Reading the interface between a minibinder and RadA

The target was the DNA repair protein RadA from a Rikenellaceae bacterium, possibly a single domain of it: MTDPACDLAIVVAILSSNFDLSVSPSYCFAGEVGLSGEIRPVSQIERRVAEAEKLGFSTIFISKYNKPFSNGKKSKIKIIELSDIPSLVRNLFQQ

The starting design was an 80-residue minibinder: MKIVVMRRNIPRFLRLIRIVLKLFGKYEGMDEEEAEEVVEEFFEELEEEISEDDEEIIFDDEQFKKIFKRFREIRRRRRQ

Backbone model:
């Protein structure tokens, strides 16, 4: 089964290979990528964030446009909200 | 890293590559029209290589590097 939320991770893999740059193994990505390079919301975003935290990821990258949700006041995972692929690149590769 | 793309997912995967290449072209100084033209030529070549009998395709780091290299070669040729 193909999950649209995997798009963002695939784009990261493509970019990482081209630039020979390491992406932290503690980063997680969940987002659909649209035709103009926008990062779209995905279903069950609250569950996906909770799973990433449970699995030990330090940071999850998601769409800025997901439905509002609460990740719990005890959550320790960092959430980075992105609007498009250029902002993804700035967040991952210019540091 | 390896990505295995089943035949039913090839169109979506190619769409993701198209999006990335257009953005890459603009980052390297192409305007929208030039980026679209170079991407279109690249995909005519790519789709001919995979169009008939592939049940799946595999992309590893070497394949992705070849994609970007070929994209730049097409741009260079068109600018001559």
């Amino acid at each position: 089964m193909t999950d649209p939320a995997c798009d963002l991770a695939i784009v990261v893999a493509i970019l990482s290979s081209n630039f020979d740059l390491s992406v932290s193994p503690s980063y997680c990505f969940a987002g659909e990528v649209g035709l103009s390079g926008e990062i779209r919301p995905v279903s069950q975003i609250e569950r996906r964030v909770a799973e990433a935290e449970k699995l030990g990821f330090s940071t999850i990258f998601i769409s800025k446009y997901n439905k509002p949700f609460s990740n719990g006041k005890k959550s320790k995972i960092k959430i980075i909200e992105l609007s498009d692929i250029p902002s993804l690149v700035r967040n991952l590769f210019q540091q | 890293m390896k990505i295995v793309v089943m035949r039913r997912n090839i169109p979506r995967f190619l769409r993701l590559i198209r999006i990335v290449l257009k953005l890459f072209g603009k980052y390297e100084g192409m305007d929208e029209e030039e980026a679209e033209e170079v991407v279109e030529e690249f995909f005519e070549e790519l789709e001919e290589e995979i169009s008939e009998d592939d049940e799946e395709i595999i992309f590893d780091d070497e394949q992705f590097k070849k994609i970007f290299k070929r994209f730049r070669e097409i741009r260079r040729r068109r600018r001559q």

The site centred on a target helix running through Asp7, Ile10, Val11, Ile14 and Ser17, with Glu32, Val33, Leu35 and Ile85 nearby. The binder met it mainly with its first and third helices. All structures and outcomes here came from computer prediction, and none was confirmed by experiment. Each trial made one or more replacements in the parent sequence, meaning the best design up to that point.

The first trial was R8K, in the binder's first helix, where Arg8 grazed target Met1. Relative to the parent sequence, predicted affinity was neither raised nor lowered. Lysine brushed target Thr2 instead, and either positive side chain seemed adequate at so peripheral a position. Arg8 stayed.

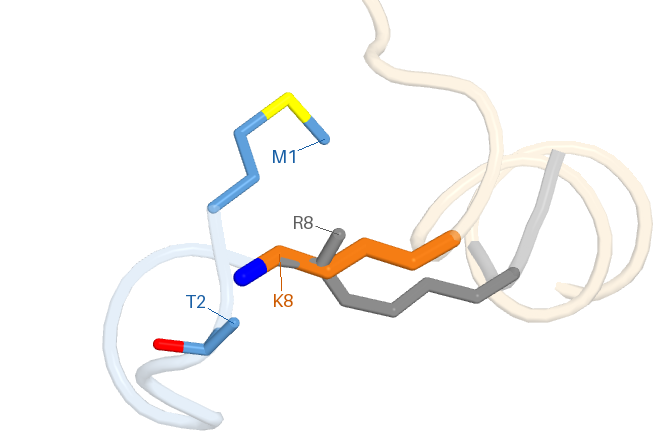
R8K near target Met1 and Thr2, with the old side chain gray, the new one orange and target residues blue. Here and below, any dashes link polar atoms that lie close in one sampled model; a bond that most other predictions lack is treated as absent in the text.

D61H replaced an aspartate in the binder's third helix that hydrogen-bonded to target Ser17. Modelled binding afterward was about the same. Histidine lay against target Ser17 and Asp20 and hydrogen-bonded to both, but added contacts on a polar surface may only repay the cost of displacing water. The replacement was not kept.

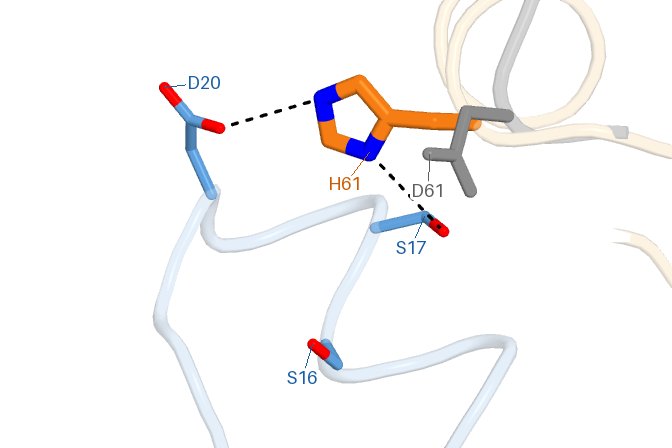
D61H with target Ser16, Ser17 and Asp20.

N9D+K22R changed both ends of the first helix. Binder Asn9 had just reached target Thr2, and Lys22 had no stable partner. This variant was predicted to bind more tightly and became the parent sequence. Asp9 rested against target Met1, while Arg22 hydrogen-bonded to the backbone of target Leu35. Arginine's long reach and hydrogen-bond donors suit an exposed backbone, but either replacement could have supplied the gain.

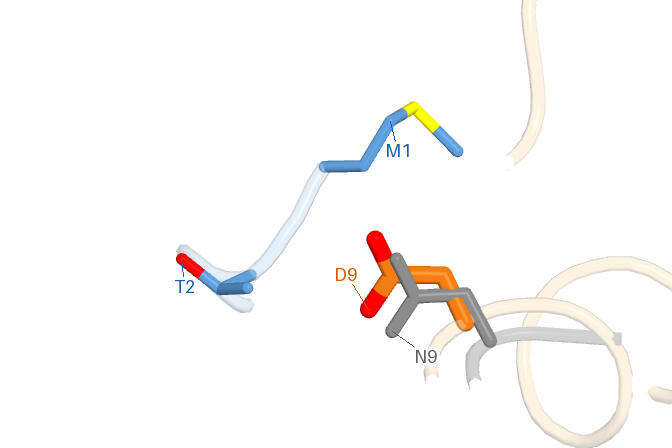
N9D beside target Met1 and Thr2.

F68Q exchanged a third-helix ring that lay against target Ile14 and Asn18. Our calculations indicated that it disfavored complex formation, and Phe68 was retained. Glutamine hydrogen-bonded to the backbone of target Asn18 but left Ile14. Elsewhere, binder Leu16 and Tyr27 gained contact with target Val11 and Phe19, respectively, while binder Ile19 left target Val33 and binder Lys65 lost its salt bridge to target Asp20. A flexible amide was probably a poor substitute for a broad nonpolar face.

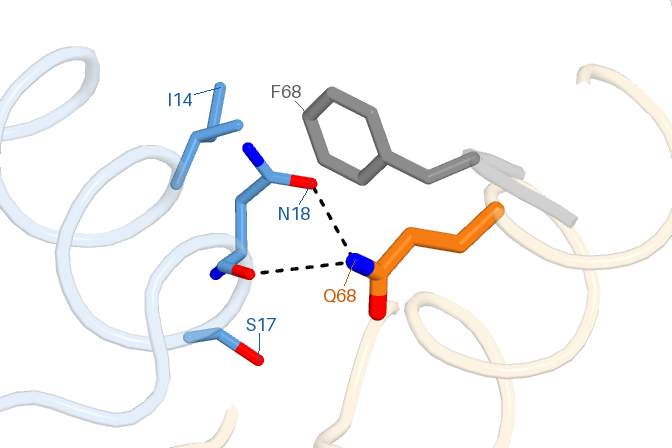
F68Q with target Ile14, Ser17 and Asn18.

Next came I3R+V20F+R22W+L23Y. Binder Ile3, in the first strand, skimmed target Ile10 and Ala13. In the first helix, Val20 touched target Val11, Arg22 bonded to the backbone of target Leu35, and Leu23 touched target Ile85. Predicted affinity fell sharply, and the set was dropped. No reliable placement of the binder emerged. Three new rings on one helix may have crowded the interface, but no single replacement could be blamed.

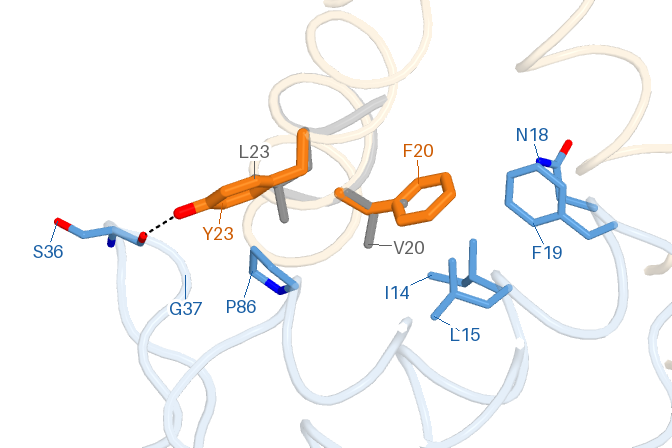
L23Y and V20F among target Ile14, Leu15, Asn18, Phe19, Gly37 and Pro86.

E44R reversed a charge in the binder's second helix, where Glu44 had no lasting contact with the target. Computed binding was essentially unchanged. Arginine found no partner either, so the position was presumably too remote for its charge to matter. Glu44 remained.

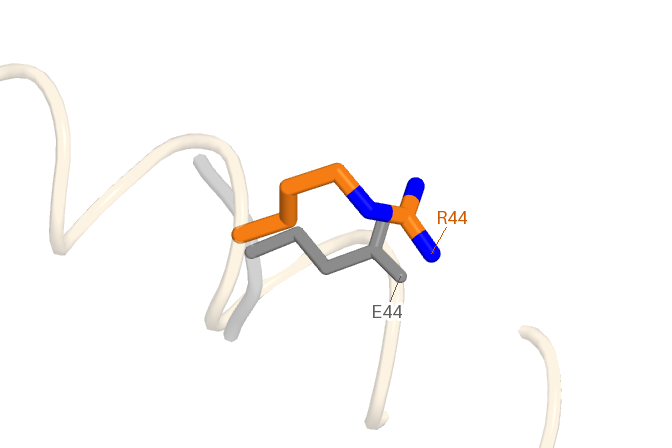
E44R, with no target residue close enough to draw.

In V5M+D9Q+R12Y+F68N, binder Val5 had grazed target Met1 and Asp9 had rested on it. Binder Arg12 had touched target Pro4 and formed salt bridges with Asp7 and Glu32, and binder Phe68 had covered target Ile14 and Asn18. The variant was predicted to be looser and was set aside. Binder Met5 and Gln9 made no stable contacts, and Asn68 hydrogen-bonded to target Asn18. Binder Tyr12 hydrogen-bonded to target Asp7 and touched Ile10, but a neutral ring cannot form salt bridges. Binder Arg15, Leu16 and Arg22 also lost contacts around target Val33 and Leu35. The missing charge at 12 and ring at 68 were both plausible causes.

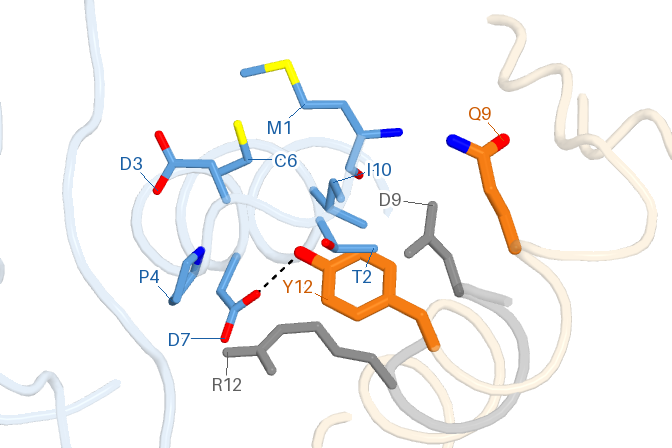
R12Y and D9Q near target Met1, Thr2, Pro4, Asp7 and Ile10.

R12I+I17V+I19V+F68L involved the same binder Arg12 and Phe68, along with Ile17, which lightly touched target Ile14, and Ile19, which sat against target Val33 and Leu35. The calculations strongly disfavored complex formation, and the parent sequence stood. The binder's position became too uncertain to read contacts from. Removing a charge while shrinking three nonpolar side chains may have left too little to hold it in place.

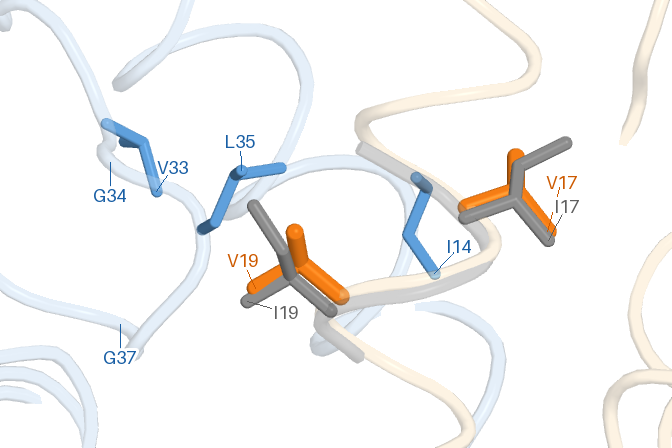
I19V and I17V with target Ile14, Val33, Gly34, Leu35 and Gly37.

R8K was then tried in the current parent sequence, where binder Arg8 had no consistent target contact. Predicted affinity neither rose nor fell. Lysine again just reached target Thr2, apparently too lightly to matter, and was not adopted.

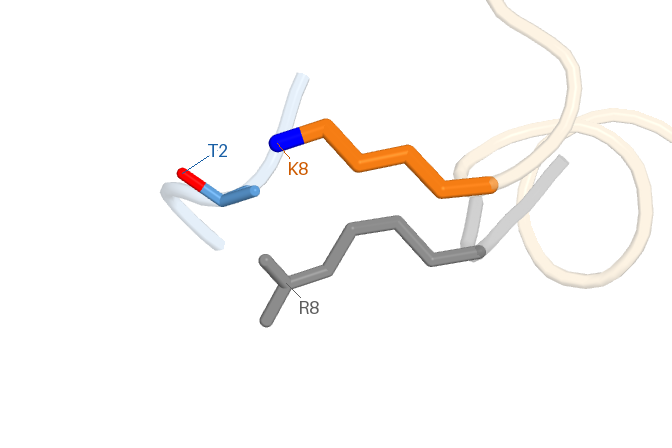
R8K near target Thr2.

K65R altered the third-helix lysine that formed a salt bridge with target Asp20. Binding was expected to be about the same. Arginine made the same bridge, suggesting that the two bases were interchangeable here. Lys65 stayed.

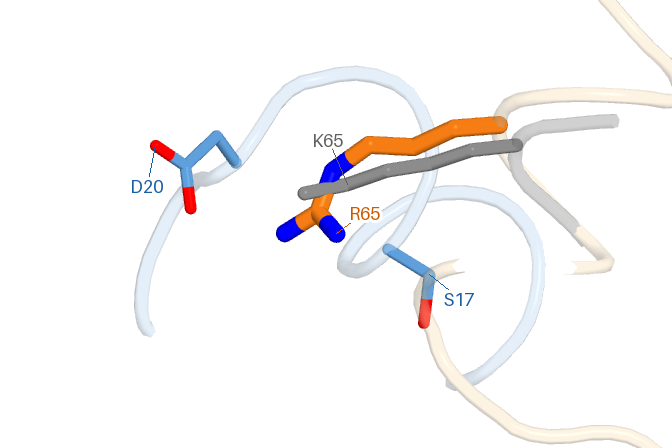
K65R with target Ser17 and Asp20.

L16A+F24R changed two first-helix residues: Leu16, which lay against target Asp7, Ile10 and Val33, and Phe24, which brushed target Asn18. The variant was predicted to be far looser and was discarded. The model could not settle on a bound arrangement. Alanine may have left a cavity, or arginine may have brought charge into a largely nonpolar region; the pair could not distinguish these explanations.

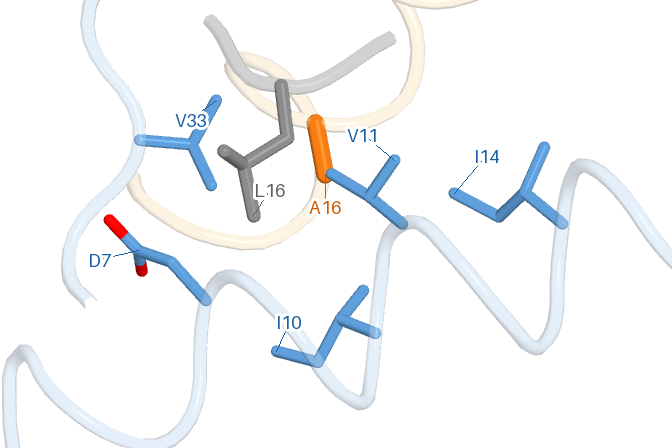
L16A facing target Asp7, Ile10, Val11, Ile14 and Val33.

I3N+R22N put asparagine in place of binder Ile3, in light contact with target Ile10 and Ala13, and Arg22, bonded to the backbone of target Leu35. Our calculations found the pair neutral toward complex formation, so it was not kept. Neither asparagine held a contact. The binder's third helix traded its interactions with target Ile14 and Asp20, and Asp61's bond to target Ser17, for new ones at target Asn18 and Phe19. The Arg22 hydrogen bond thus appeared dispensable, although this rearrangement may have compensated for it.

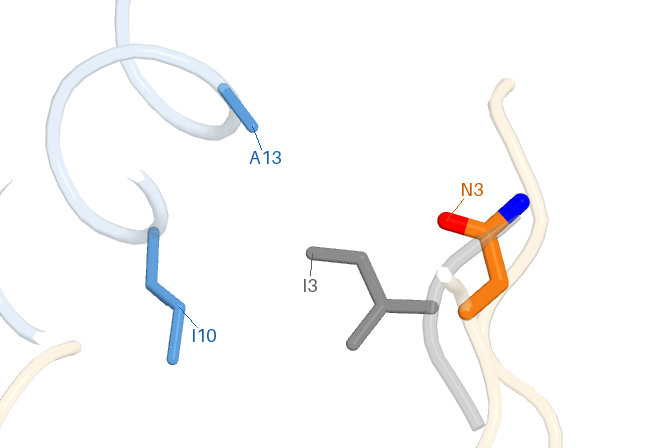
I3N near target Ile10 and Ala13.

Consider next L23W, late in the first helix, where binder Leu23 touched target Ile85. Predicted affinity was raised greatly, and this variant became the parent sequence. Tryptophan spread across target Leu15, Phe19, Ile85, Pro86 and Val89. Neighbouring binder residues engaged as well: Val20 with target Leu15, Phe24 with target Asn18, and Tyr27 with target Phe19. The large indole probably filled a hydrophobic pocket that leucine had only entered, outweighing the loss of binder Arg15's salt bridge to target Asp7 and binder Leu16's contact with target Val33. Tyrosine here had belonged to an unfavorable set, so the benefit could not be extended to aromatic residues generally.

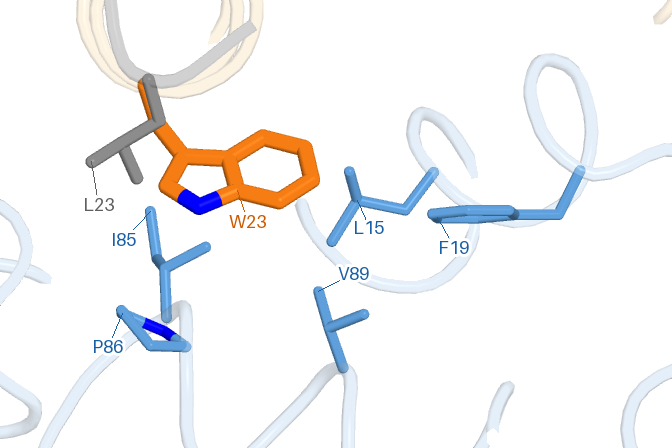
L23W among target Leu15, Phe19, Ile85, Pro86 and Val89.

L16V shortened binder Leu16, which now touched target Asp7 and Ile10. Modelled binding stayed level. Valine kept both contacts and added target Val11, while binder Arg15 left target Leu35 and bonded to target Asp7 and the Val33 backbone. Leucine's full length seemed unnecessary, but the parent sequence was unchanged.

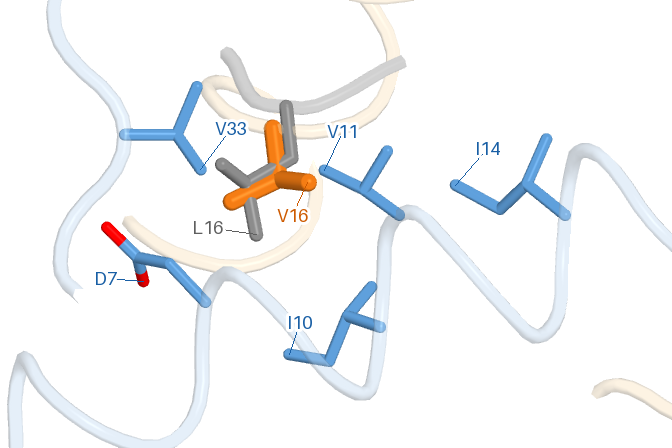
L16V with target Asp7, Ile10, Val11, Ile14 and Val33.

L16T offered a polar side chain of valine's shape for the same leucine against target Asp7 and Ile10. The prediction put it on par with the parent sequence, and Leu16 remained. Threonine touched only target Ile10, and binder Arg15 again bonded to target Asp7 and the Val33 backbone. Those bonds may have offset the smaller nonpolar surface.

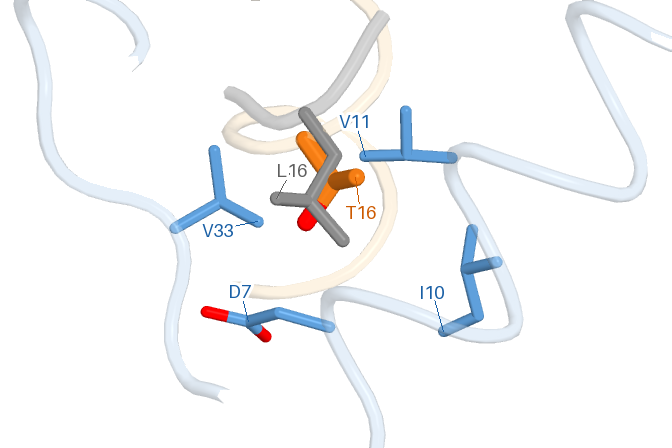
L16T with target Asp7, Ile10, Val11 and Val33.

L16M+F68M placed methionine at binder Leu16, against target Asp7 and Ile10, and at Phe68, against target Ile14 and Asn18. The calculations indicated a much less favorable complex, and neither was kept. Binder Met16 preserved leucine's contacts and added target Val11, but Met68 only skimmed target Asn18. Binder Tyr27 also left target Phe19, and binder Lys65 left target Ser17. Together with F68Q, this made the missing ring the likelier cause, without clearing Met16.

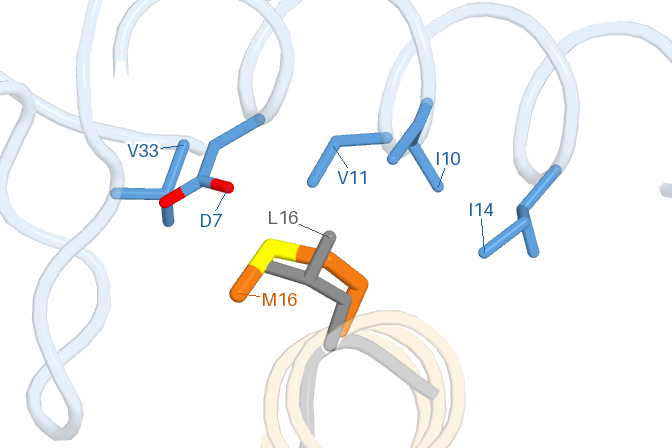
L16M with target Asp7, Ile10, Val11, Ile14 and Val33.

M1P changed the binder's first residue, a loop methionine resting on target Ala13. Computed affinity rose, and the replacement entered the parent sequence. Proline touched the same alanine, so the contacts did not explain the gain. Its rigid ring might have steadied the end of the chain.

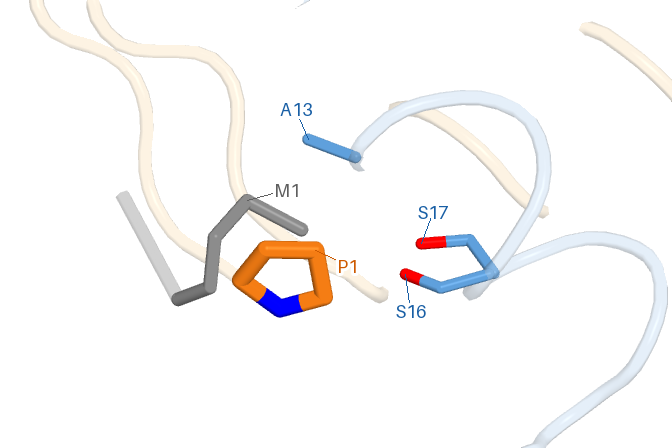
M1P near target Ala13, Ser16 and Ser17.

In I10L+D61H+F64L+K69R, binder Ile10 and Lys69 had no regular target partners. In the third helix, Asp61 hydrogen-bonded to target Ser17 but sat near the like charge of target Asp20, and Phe64 lay against target Ile14 and Ser17. Predicted binding was stronger, and all four were carried forward. Binder Leu10 and Arg69 still made no stable contact. His61 kept the hydrogen bond and leaned on target Ser17, and Leu64 kept phenylalanine's partners. Binder Phe13 and Ile17 closed on target Ile14, while binder Ile3 left target Ile10. Less repulsion and a closer fit may have helped, but D61H alone had been neutral in an earlier parent, so the credit belonged to the set.

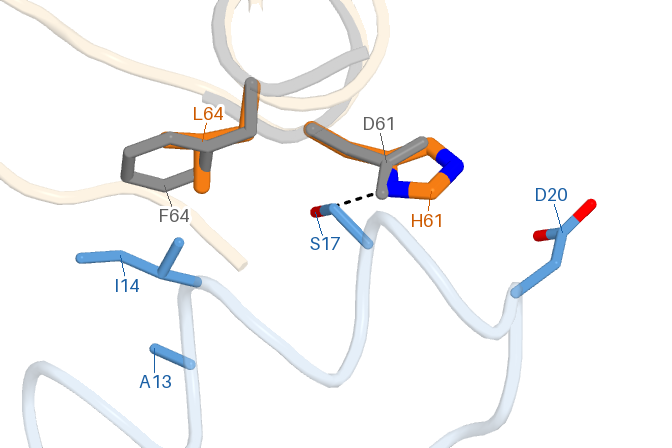
F64L and D61H with target Ala13, Ile14, Ser17 and Asp20.

P1S+R15N+H61F+K65H replaced binder Pro1 on target Ala13, Arg15 on target Leu35, and His61 and Lys65 on target Ser17, where His61 also made a hydrogen bond. The variant was predicted to be far looser and was not adopted. Binder Ser1 lost contact, and Asn15 only grazed target Leu35. Binder Phe61 reached target Ala13 and Ile14, and both it and His65 made backbone-mediated hydrogen bonds with target Ser17. Binder Ile3, Phe13 and Leu16 lost their respective contacts with target Ala13, Ile14 and Val11, suggesting a shifted fit that could not be traced to one replacement.

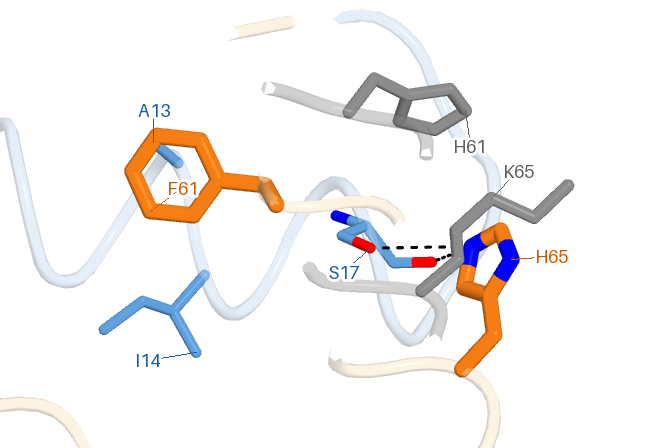
H61F and K65H with target Ala13, Ile14 and Ser17, the old binder laid onto the new pose.

The best design overall carried M1P+N9D+I10L+K22R+L23W+D61H+F64L+K69R. It had a confidently modelled interface and was predicted to bind far better than the starting design: PKIVVMRRDLPRFLRLIRIVLRWFGKYEGMDEEEAEEVVEEFFEELEEEISEDDEEIIFDHEQLKKIFRRFREIRRRRRQ

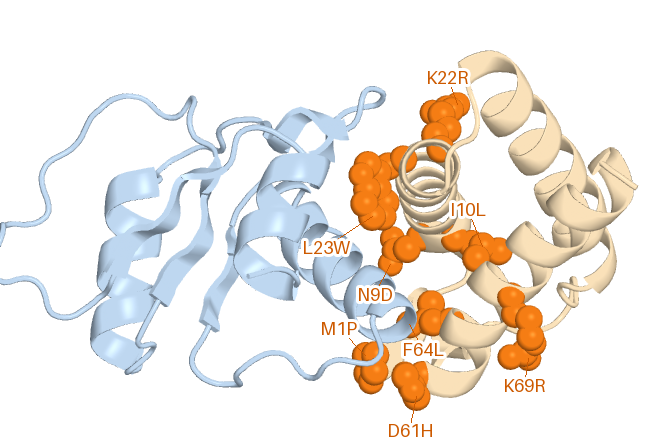
The final complex, with the target pale blue, the binder pale orange and side chains that differ from the start as orange spheres.

The predictions favored a binder that covered the target's nonpolar surface with well-fitted side chains. The clearest preferences were for tryptophan at binder position 23, against target Leu15, Phe19, Ile85, Pro86 and Val89, and for phenylalanine at 68, beside target Ile14 and Asn18. Between them, nonpolar binder residues Phe13, Leu16, Ile17, Ile19, Val20 and Leu64 covered target Ile10, Val11, Ile14, Val33 and Leu35, with position 16 also accepting valine or threonine. Proline was favored at binder position 1, by target Ala13.

At the polar margins, the best model kept binder Arg12 against target Asp7 and Glu32, Arg15 along target Leu35, and a hydrogen-bonding residue at binder position 61 beside target Ser17. The replacements at binder positions 8, 44 and 65, tried singly, made little difference. The predictions argued against giving up the Phe68 ring and, less certainly because the evidence came from combinations, against removing the Arg12 charge, shrinking several interface residues together or introducing several bulky rings at once.